Side-chain swaps in a nanobody against a Comamonadaceae transcriptional regulator

The target is a transcriptional regulator from Comamonadaceae: MNLRSYLDLLPHGDIRKFAQRLCISSVYLQQLAARLDGRRPSPGLCRRIERETDGAVTLAELRPEDWMEIWPEIAESQSAAIVPA

The starting nanobody, numbered sequentially rather than by an antibody scheme: QVQLVESGGGLVQAGASLRLSCAASGSTFDEQIEAVGWYRQAPGKQRELVAAIYKRFGLINYADSVKGRFTISRDRAKNMVYLQMNSLKPEDTAVYYCNFKIYEDYRYVNSWGQGTQVTVSS

Structure prediction before any mutation:
Amino acid sequence: MNLRSYLDLLPHGDIRKFAQRLCISSVYLQQLAARLDGRRPSPGLCRRIERETDGAVTLAELRPEDWMEIWPEIAESQSAAIVPA
Amino acid sequence: QVQLVESGGGLVQAGASLRLSCAASGSTFDEQIEAVGWYRQAPGKQRELVAAIYKRFGLINYADSVKGRFTISRDRAKNMVYLQMNSLKPEDTAVYYCNFKIYEDYRYVNSWGQGTQVTVSS
């Protein structure tokens, strides 16, 4: 799911705690969720978001343009998990 | 390793109900399971999320197209995941896949079943 949708599922007040766990401001988190100015999380922040969301928000969702270049081993292993025809 | 077997698919008329079941077996520790869910793929389309249960806060996510009609549930004691599908529409026609998202070796690994066909006629 995208980051905006994930934040909308969180219990009231937990967005601030989530930003704190990521070591970023709530303002910056909301900017990332709104994709303001084409902003993408750094590769390291992407991994933290993926982990803190239990894999709900994926690396591909956070950086759709270049995630395969940044994490080619992850992209390859996810491709291999595709169900046969 | 986890193995997933889906069942409960079939051919039904629009407005009918189906219940999909996913039996999980294998040696994966329950604590490594970060999410369970259902995905679907229609011919010529990309696989899409239908519903998922996430470990954190017990969050449940549904695709907008199925909200209010489908219900995901999990029986951890029986290692079963279910999808109750009500008010089925022709656009729900797809192969439905069970998915377990497992965290190991600093990455997420998806385990998939073989799929079960759901066909909804008008």

All structures and outcomes here are computed rather than measured, with each swap's effect inferred from a prediction of the interface.

1. Grafting R56T/K101R onto the starting design greatly improves its predicted grip. In the binder's CDR2, Arg56 forms a salt bridge with target Glu52 but lies near the like-charged Arg21. Threonine loses both, keeps the backbone hydrogen bond to target Asp54 and adds one from its side chain. In CDR3, Arg101 rests against target Gly55 as lysine does, and also bonds to the Asp54 backbone. Either swap could drive the gain, and this variant becomes the incumbent, the best design so far.

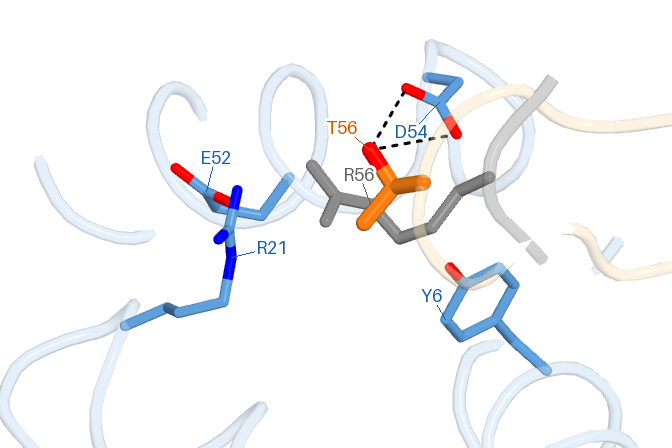
R56T is shown with the old side chain gray, the new one orange, and target Tyr6, Arg21, Glu52 and Asp54 blue. The close-ups each come from a single predicted structure, whose polar contacts are dashed; the text counts only contacts that most of the models share.

2. According to the prediction, the Y54H/F57L variant binds far worse than the incumbent. In CDR2, Tyr54 lies against target Met1 and Ala56, and Phe57 against target Leu10, Asp14 and Phe18. The variant cannot be placed reliably, perhaps because smaller side chains cover this largely nonpolar surface poorly.

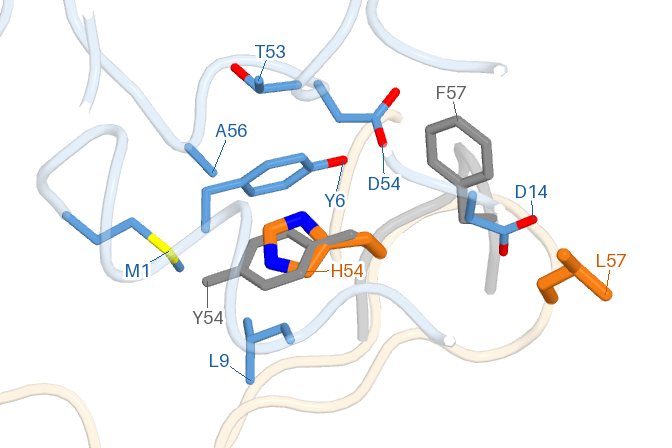
Y54H/F57L is overlaid on the earlier pose, near target Met1, Tyr6, Asp14 and Ala56.

3. With E34K/T56K, the binder's modelled hold loosens sharply. In CDR1, Lys34 still touches target Asp54 and removes glutamate's like-charge pairing. Binder Lys56 gains a salt bridge to target Glu52 but lacks threonine's side-chain bond to Asp54, and binder Lys55 and Arg101 lose their bonds to that residue too. The salt bridge may be poor compensation for this network.

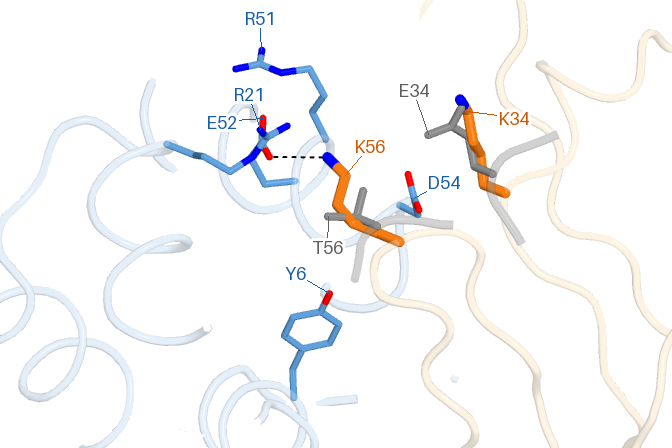
E34K/T56K is shown with target Arg21, Arg51, Glu52 and Asp54.

4. The prediction places L59P far below the incumbent. Leu59 in CDR2 sits on a hydrophobic patch formed by target Tyr6, Leu9 and Leu10. No dependable pose emerges with proline, which may both shrink that contact and distort the backbone.

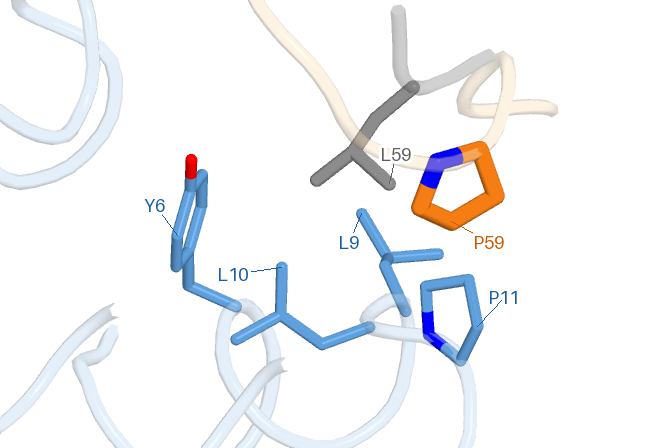
L59P is overlaid on the earlier pose, beside target Tyr6, Leu9, Leu10 and Pro11.

5. For the N61D/Y103F variant, predicted binding deteriorates greatly. Binder position 61, in CDR2, still touches target Leu9, and position 103, in CDR3, still touches target Arg51, so the contacts do not explain the drop. A new charge beside leucine or the missing hydroxyl could be responsible.

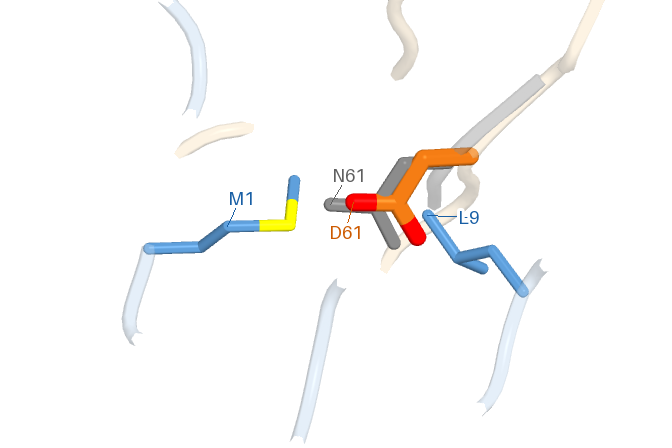
N61D is shown with target Met1 and Leu9.

6. Grafting T56H onto the incumbent loosens its predicted grip. Histidine retains the hydrogen bonds to target Asp54, leans against it and Glu52, and adds a bond to the Glu52 backbone. Extra contacts evidently need not help, and this single swap suggests that the site prefers compact threonine.

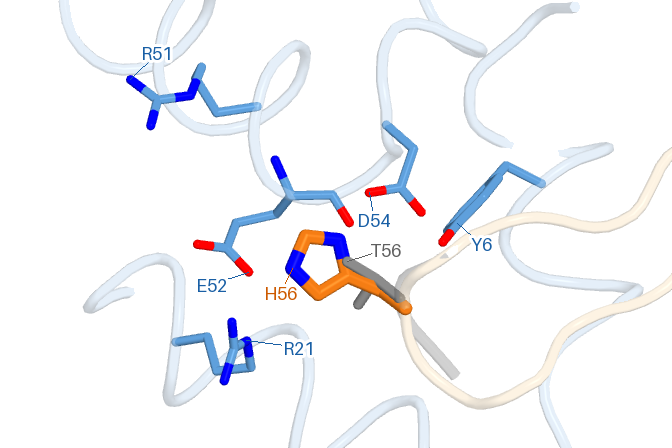
T56H is shown with target Arg21, Glu52 and Asp54.

7. The Y54Q/Y103F variant is predicted to bind far worse than the incumbent. Glutamine removes the binder ring that meets target Met1 and Ala56, while phenylalanine removes a hydroxyl from the ring on target Arg51. The resulting complex is too uncertain to interpret, and neither swap can be singled out.

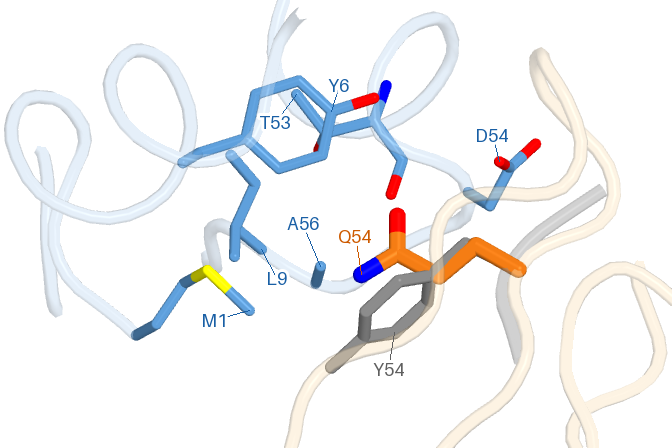
Y54Q is overlaid on the earlier pose, near target Met1, Asp54 and Ala56.

8. With Y108F, the binder's computed hold tightens. Tyr108 in CDR3 hydrogen-bonds to the backbone of target Glu50 and Arg51. Phenylalanine gives up those bonds but stays against Glu50, Arg51, Asp54 and Gly55, while binder Asn61 gains contact with target Met1. The ring seems to be what matters, and the hydroxyl may not repay the cost of shedding water. This variant becomes the incumbent.

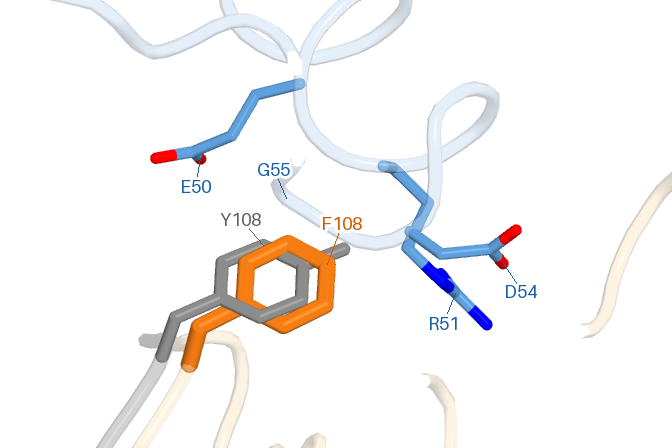
Y108F is shown with target Glu50, Arg51, Asp54 and Gly55.

9. Modelling places N61I/R101K/Y103N far below the incumbent. The swaps alter the binder's Asn61 on target Met1 and Leu9, its Arg101 on the backbone of target Asp54 and Gly55, and its Tyr103 on target Arg51. The new contacts are uncertain, although lysine offers fewer hydrogen-bond donors than arginine, and asparagine less surface than tyrosine.

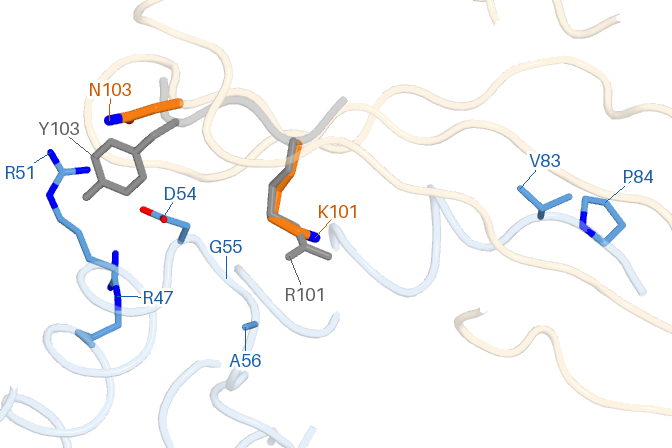
R101K/Y103N is shown with target Arg47, Arg51, Asp54 and Gly55.

10. For the I60P/R101H/Y106R variant, binding is expected to deteriorate severely. Binder Ile60 only grazes target Leu9, while binder Tyr106 bonds through its backbone to target Arg47. With no trustworthy pose, explanations are tentative: proline may distort CDR2, histidine may fall short of the target backbone, and arginine may repel Arg47.

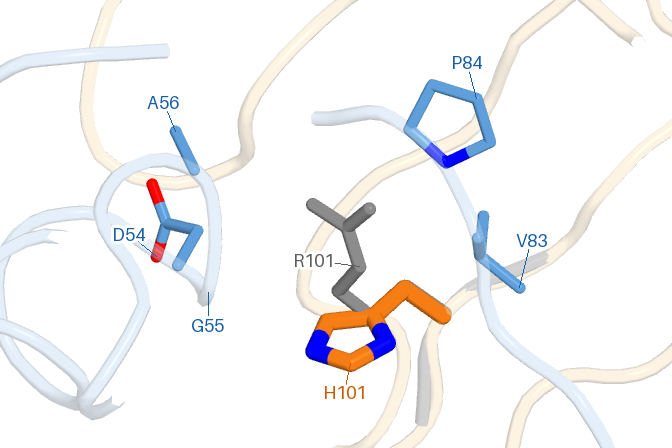
R101H is overlaid on the earlier pose, near target Asp54, Gly55 and Val83.

11. Grafting A35H/N61V/R101Y onto the incumbent greatly loosens its predicted grip. Ala35 in CDR1 just brushes target Asp54, where histidine may be too bulky. Valine removes the binder's amide beside target Met1 and Leu9, and tyrosine is unlikely to reproduce arginine's bonds to the target backbone. The variant's placement is unresolved.

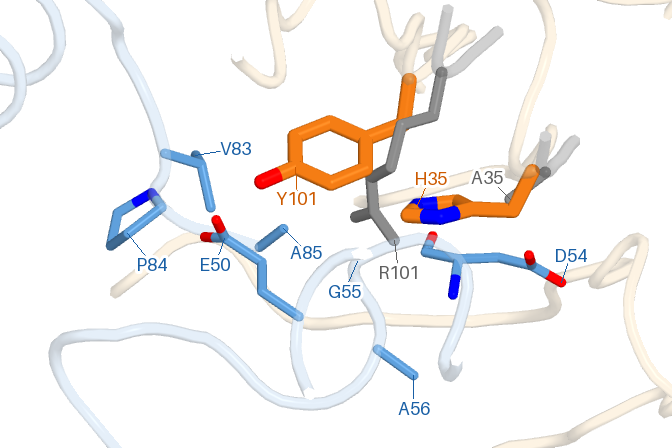
A35H/R101Y is shown with target Glu50, Asp54, Gly55 and Val83.

12. According to the prediction, the N61A/R101H/F108Y variant binds far worse than the incumbent. It trims the binder side chain on target Met1 and Leu9, replaces the arginine bonded to target Asp54 and Gly55, and restores the hydroxyl removed in variant 8. No clear pose results, and only the last swap has been compared on its own.

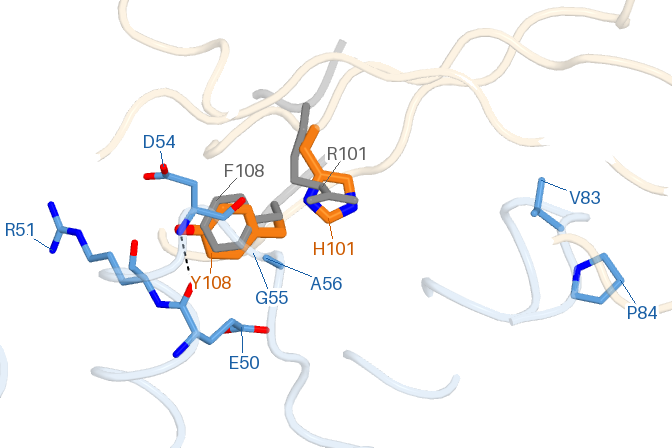
R101H/F108Y is shown with target Glu50, Arg51, Asp54 and Gly55.

13. With Y54R/F57R/Y103F, the modelled hold loosens drastically. The incumbent's Tyr54 touches target Met1, Asp54 and Ala56 and bonds to the Ala85 backbone, while its Phe57 nestles among target Leu10, Asp14, Lys17, Phe18 and Arg21. Arginines may suit these ring-shaped contacts poorly, especially near positive charges. However, the pose is unreliable, and binder Tyr103 also loses its hydroxyl.

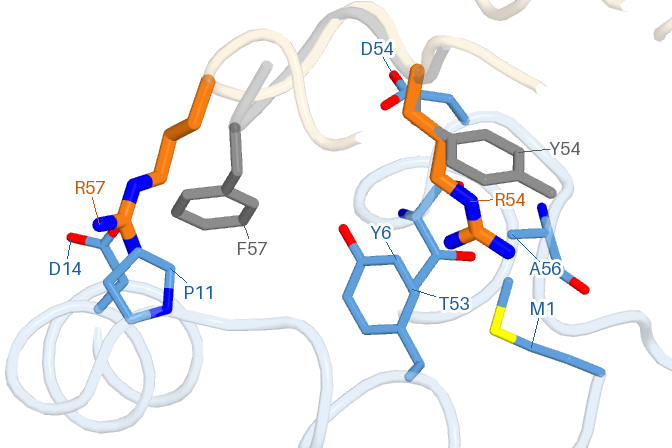
Y54R/F57R is overlaid on the earlier pose, near target Met1, Asp14, Asp54 and Ala56.

14. The calculation puts Y54W/T56A/Y103V far below the incumbent. Tryptophan enlarges the binder ring beside target Met1 and Ala56, alanine deletes the hydroxyl bonded to target Asp54, and valine removes the ring on target Arg51. Any of these could explain why no convincing complex emerges.

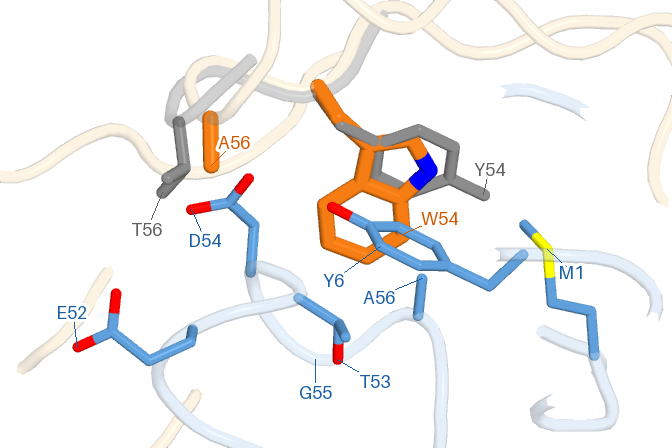
Y54W/T56A is overlaid on the earlier pose, near target Met1, Glu52, Asp54 and Ala56.

15. For the A35L/K55S/R101L variant, predicted binding deteriorates steeply. All three original binder residues meet target Asp54: Ala35 lightly, Lys55 through its own backbone, and Arg101 through its side chain. Serine could in principle keep a backbone bond, whereas leucine cannot replace arginine's donors, but the variant's pose is too doubtful to confirm this.

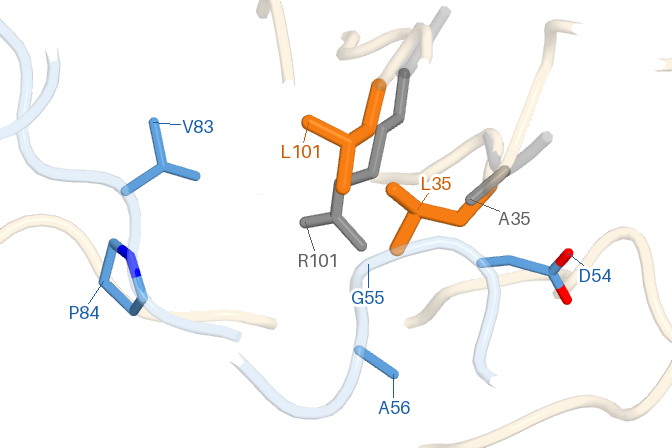
A35L/R101L is overlaid on the earlier pose, near target Asp54, Gly55 and Ala56.

16. Grafting E34K/Y106D/V109I onto the incumbent improves its predicted grip. Binder Lys34 removes a negative charge beside target Asp54. In CDR3, Asp106 keeps the backbone bond to target Arg47 and adds a salt bridge, while position 109 makes no lasting contact before or after. Better charge matching is a plausible cause, though no swap is isolated. E34K's presence here also suggests that T56K is the liability in variant 3. All three swaps carry forward.

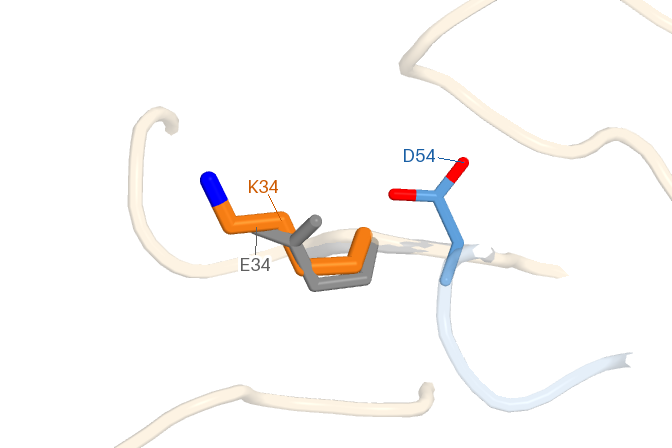
E34K is shown with target Asp54.

17. According to the prediction, the F29D/E31D/Q32L variant binds about as well as the incumbent. These CDR1 positions have no persistent contact with the target in either design, which probably explains their tolerance of such different chemistry. The incumbent stays.

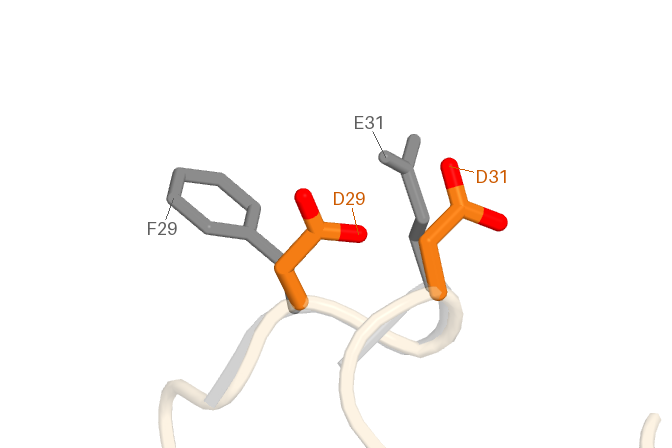
F29D/E31D is shown with no target residue close enough to draw.

18. With E31D/L59V, the binder's computed hold is essentially unchanged. Binder position 31 remains out of steady contact, and Val59 meets target Tyr6, Leu9 and Leu10 just as leucine does. The patch appears to accept a smaller branched side chain, though not proline. Neither swap is kept.

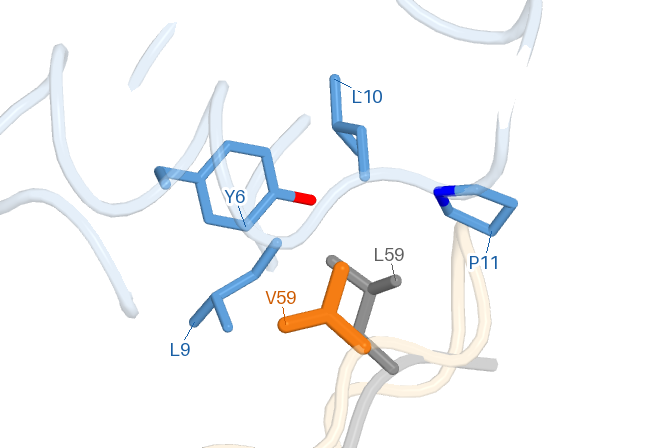
L59V is shown with target Tyr6, Leu9, Leu10 and Pro11.

The best design overall is variant 16, which carries E34K/R56T/K101R/Y106D/Y108F/V109I relative to the start. Its interface is modelled with confidence, and it is predicted to bind far better than the starting nanobody.

Its sequence: QVQLVESGGGLVQAGASLRLSCAASGSTFDEQIKAVGWYRQAPGKQRELVAAIYKTFGLINYADSVKGRFTISRDRAKNMVYLQMNSLKPEDTAVYYCNFRIYEDDRFINSWGQGTQVTVSS

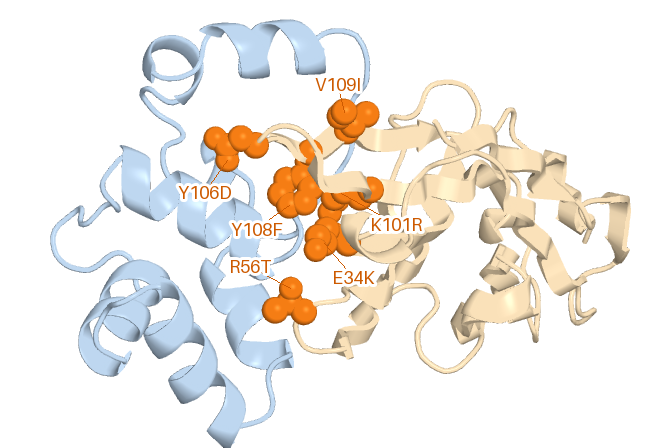
The final complex is shown with the target pale blue, the binder pale orange, and side chains that differ from the start as orange spheres.

The predictions favor a binder that surrounds target Asp54 and Gly55 with hydrogen bonds, supplied by compact Thr56, the Lys55 backbone and long-reaching Arg101. Around this center they favor binder rings: Tyr54 on target Met1 and Ala56, Phe57 by target Leu10 and Phe18, and Tyr103 and Phe108 on target Arg51. Binder position 59 suits leucine or valine, and neutral Asn61 is best retained. Opposite charges appear useful, with binder Lys34 near target Asp54 and binder Asp106 paired with target Arg47.

In the binder, the predictions disfavor proline at 59, larger residues at 56 and a ring hydroxyl at 108. Every variant replacing Tyr54, Phe57, Asn61, Arg101 or Tyr103 also fares much worse, although those swaps always come in combination, so their individual costs remain uncertain.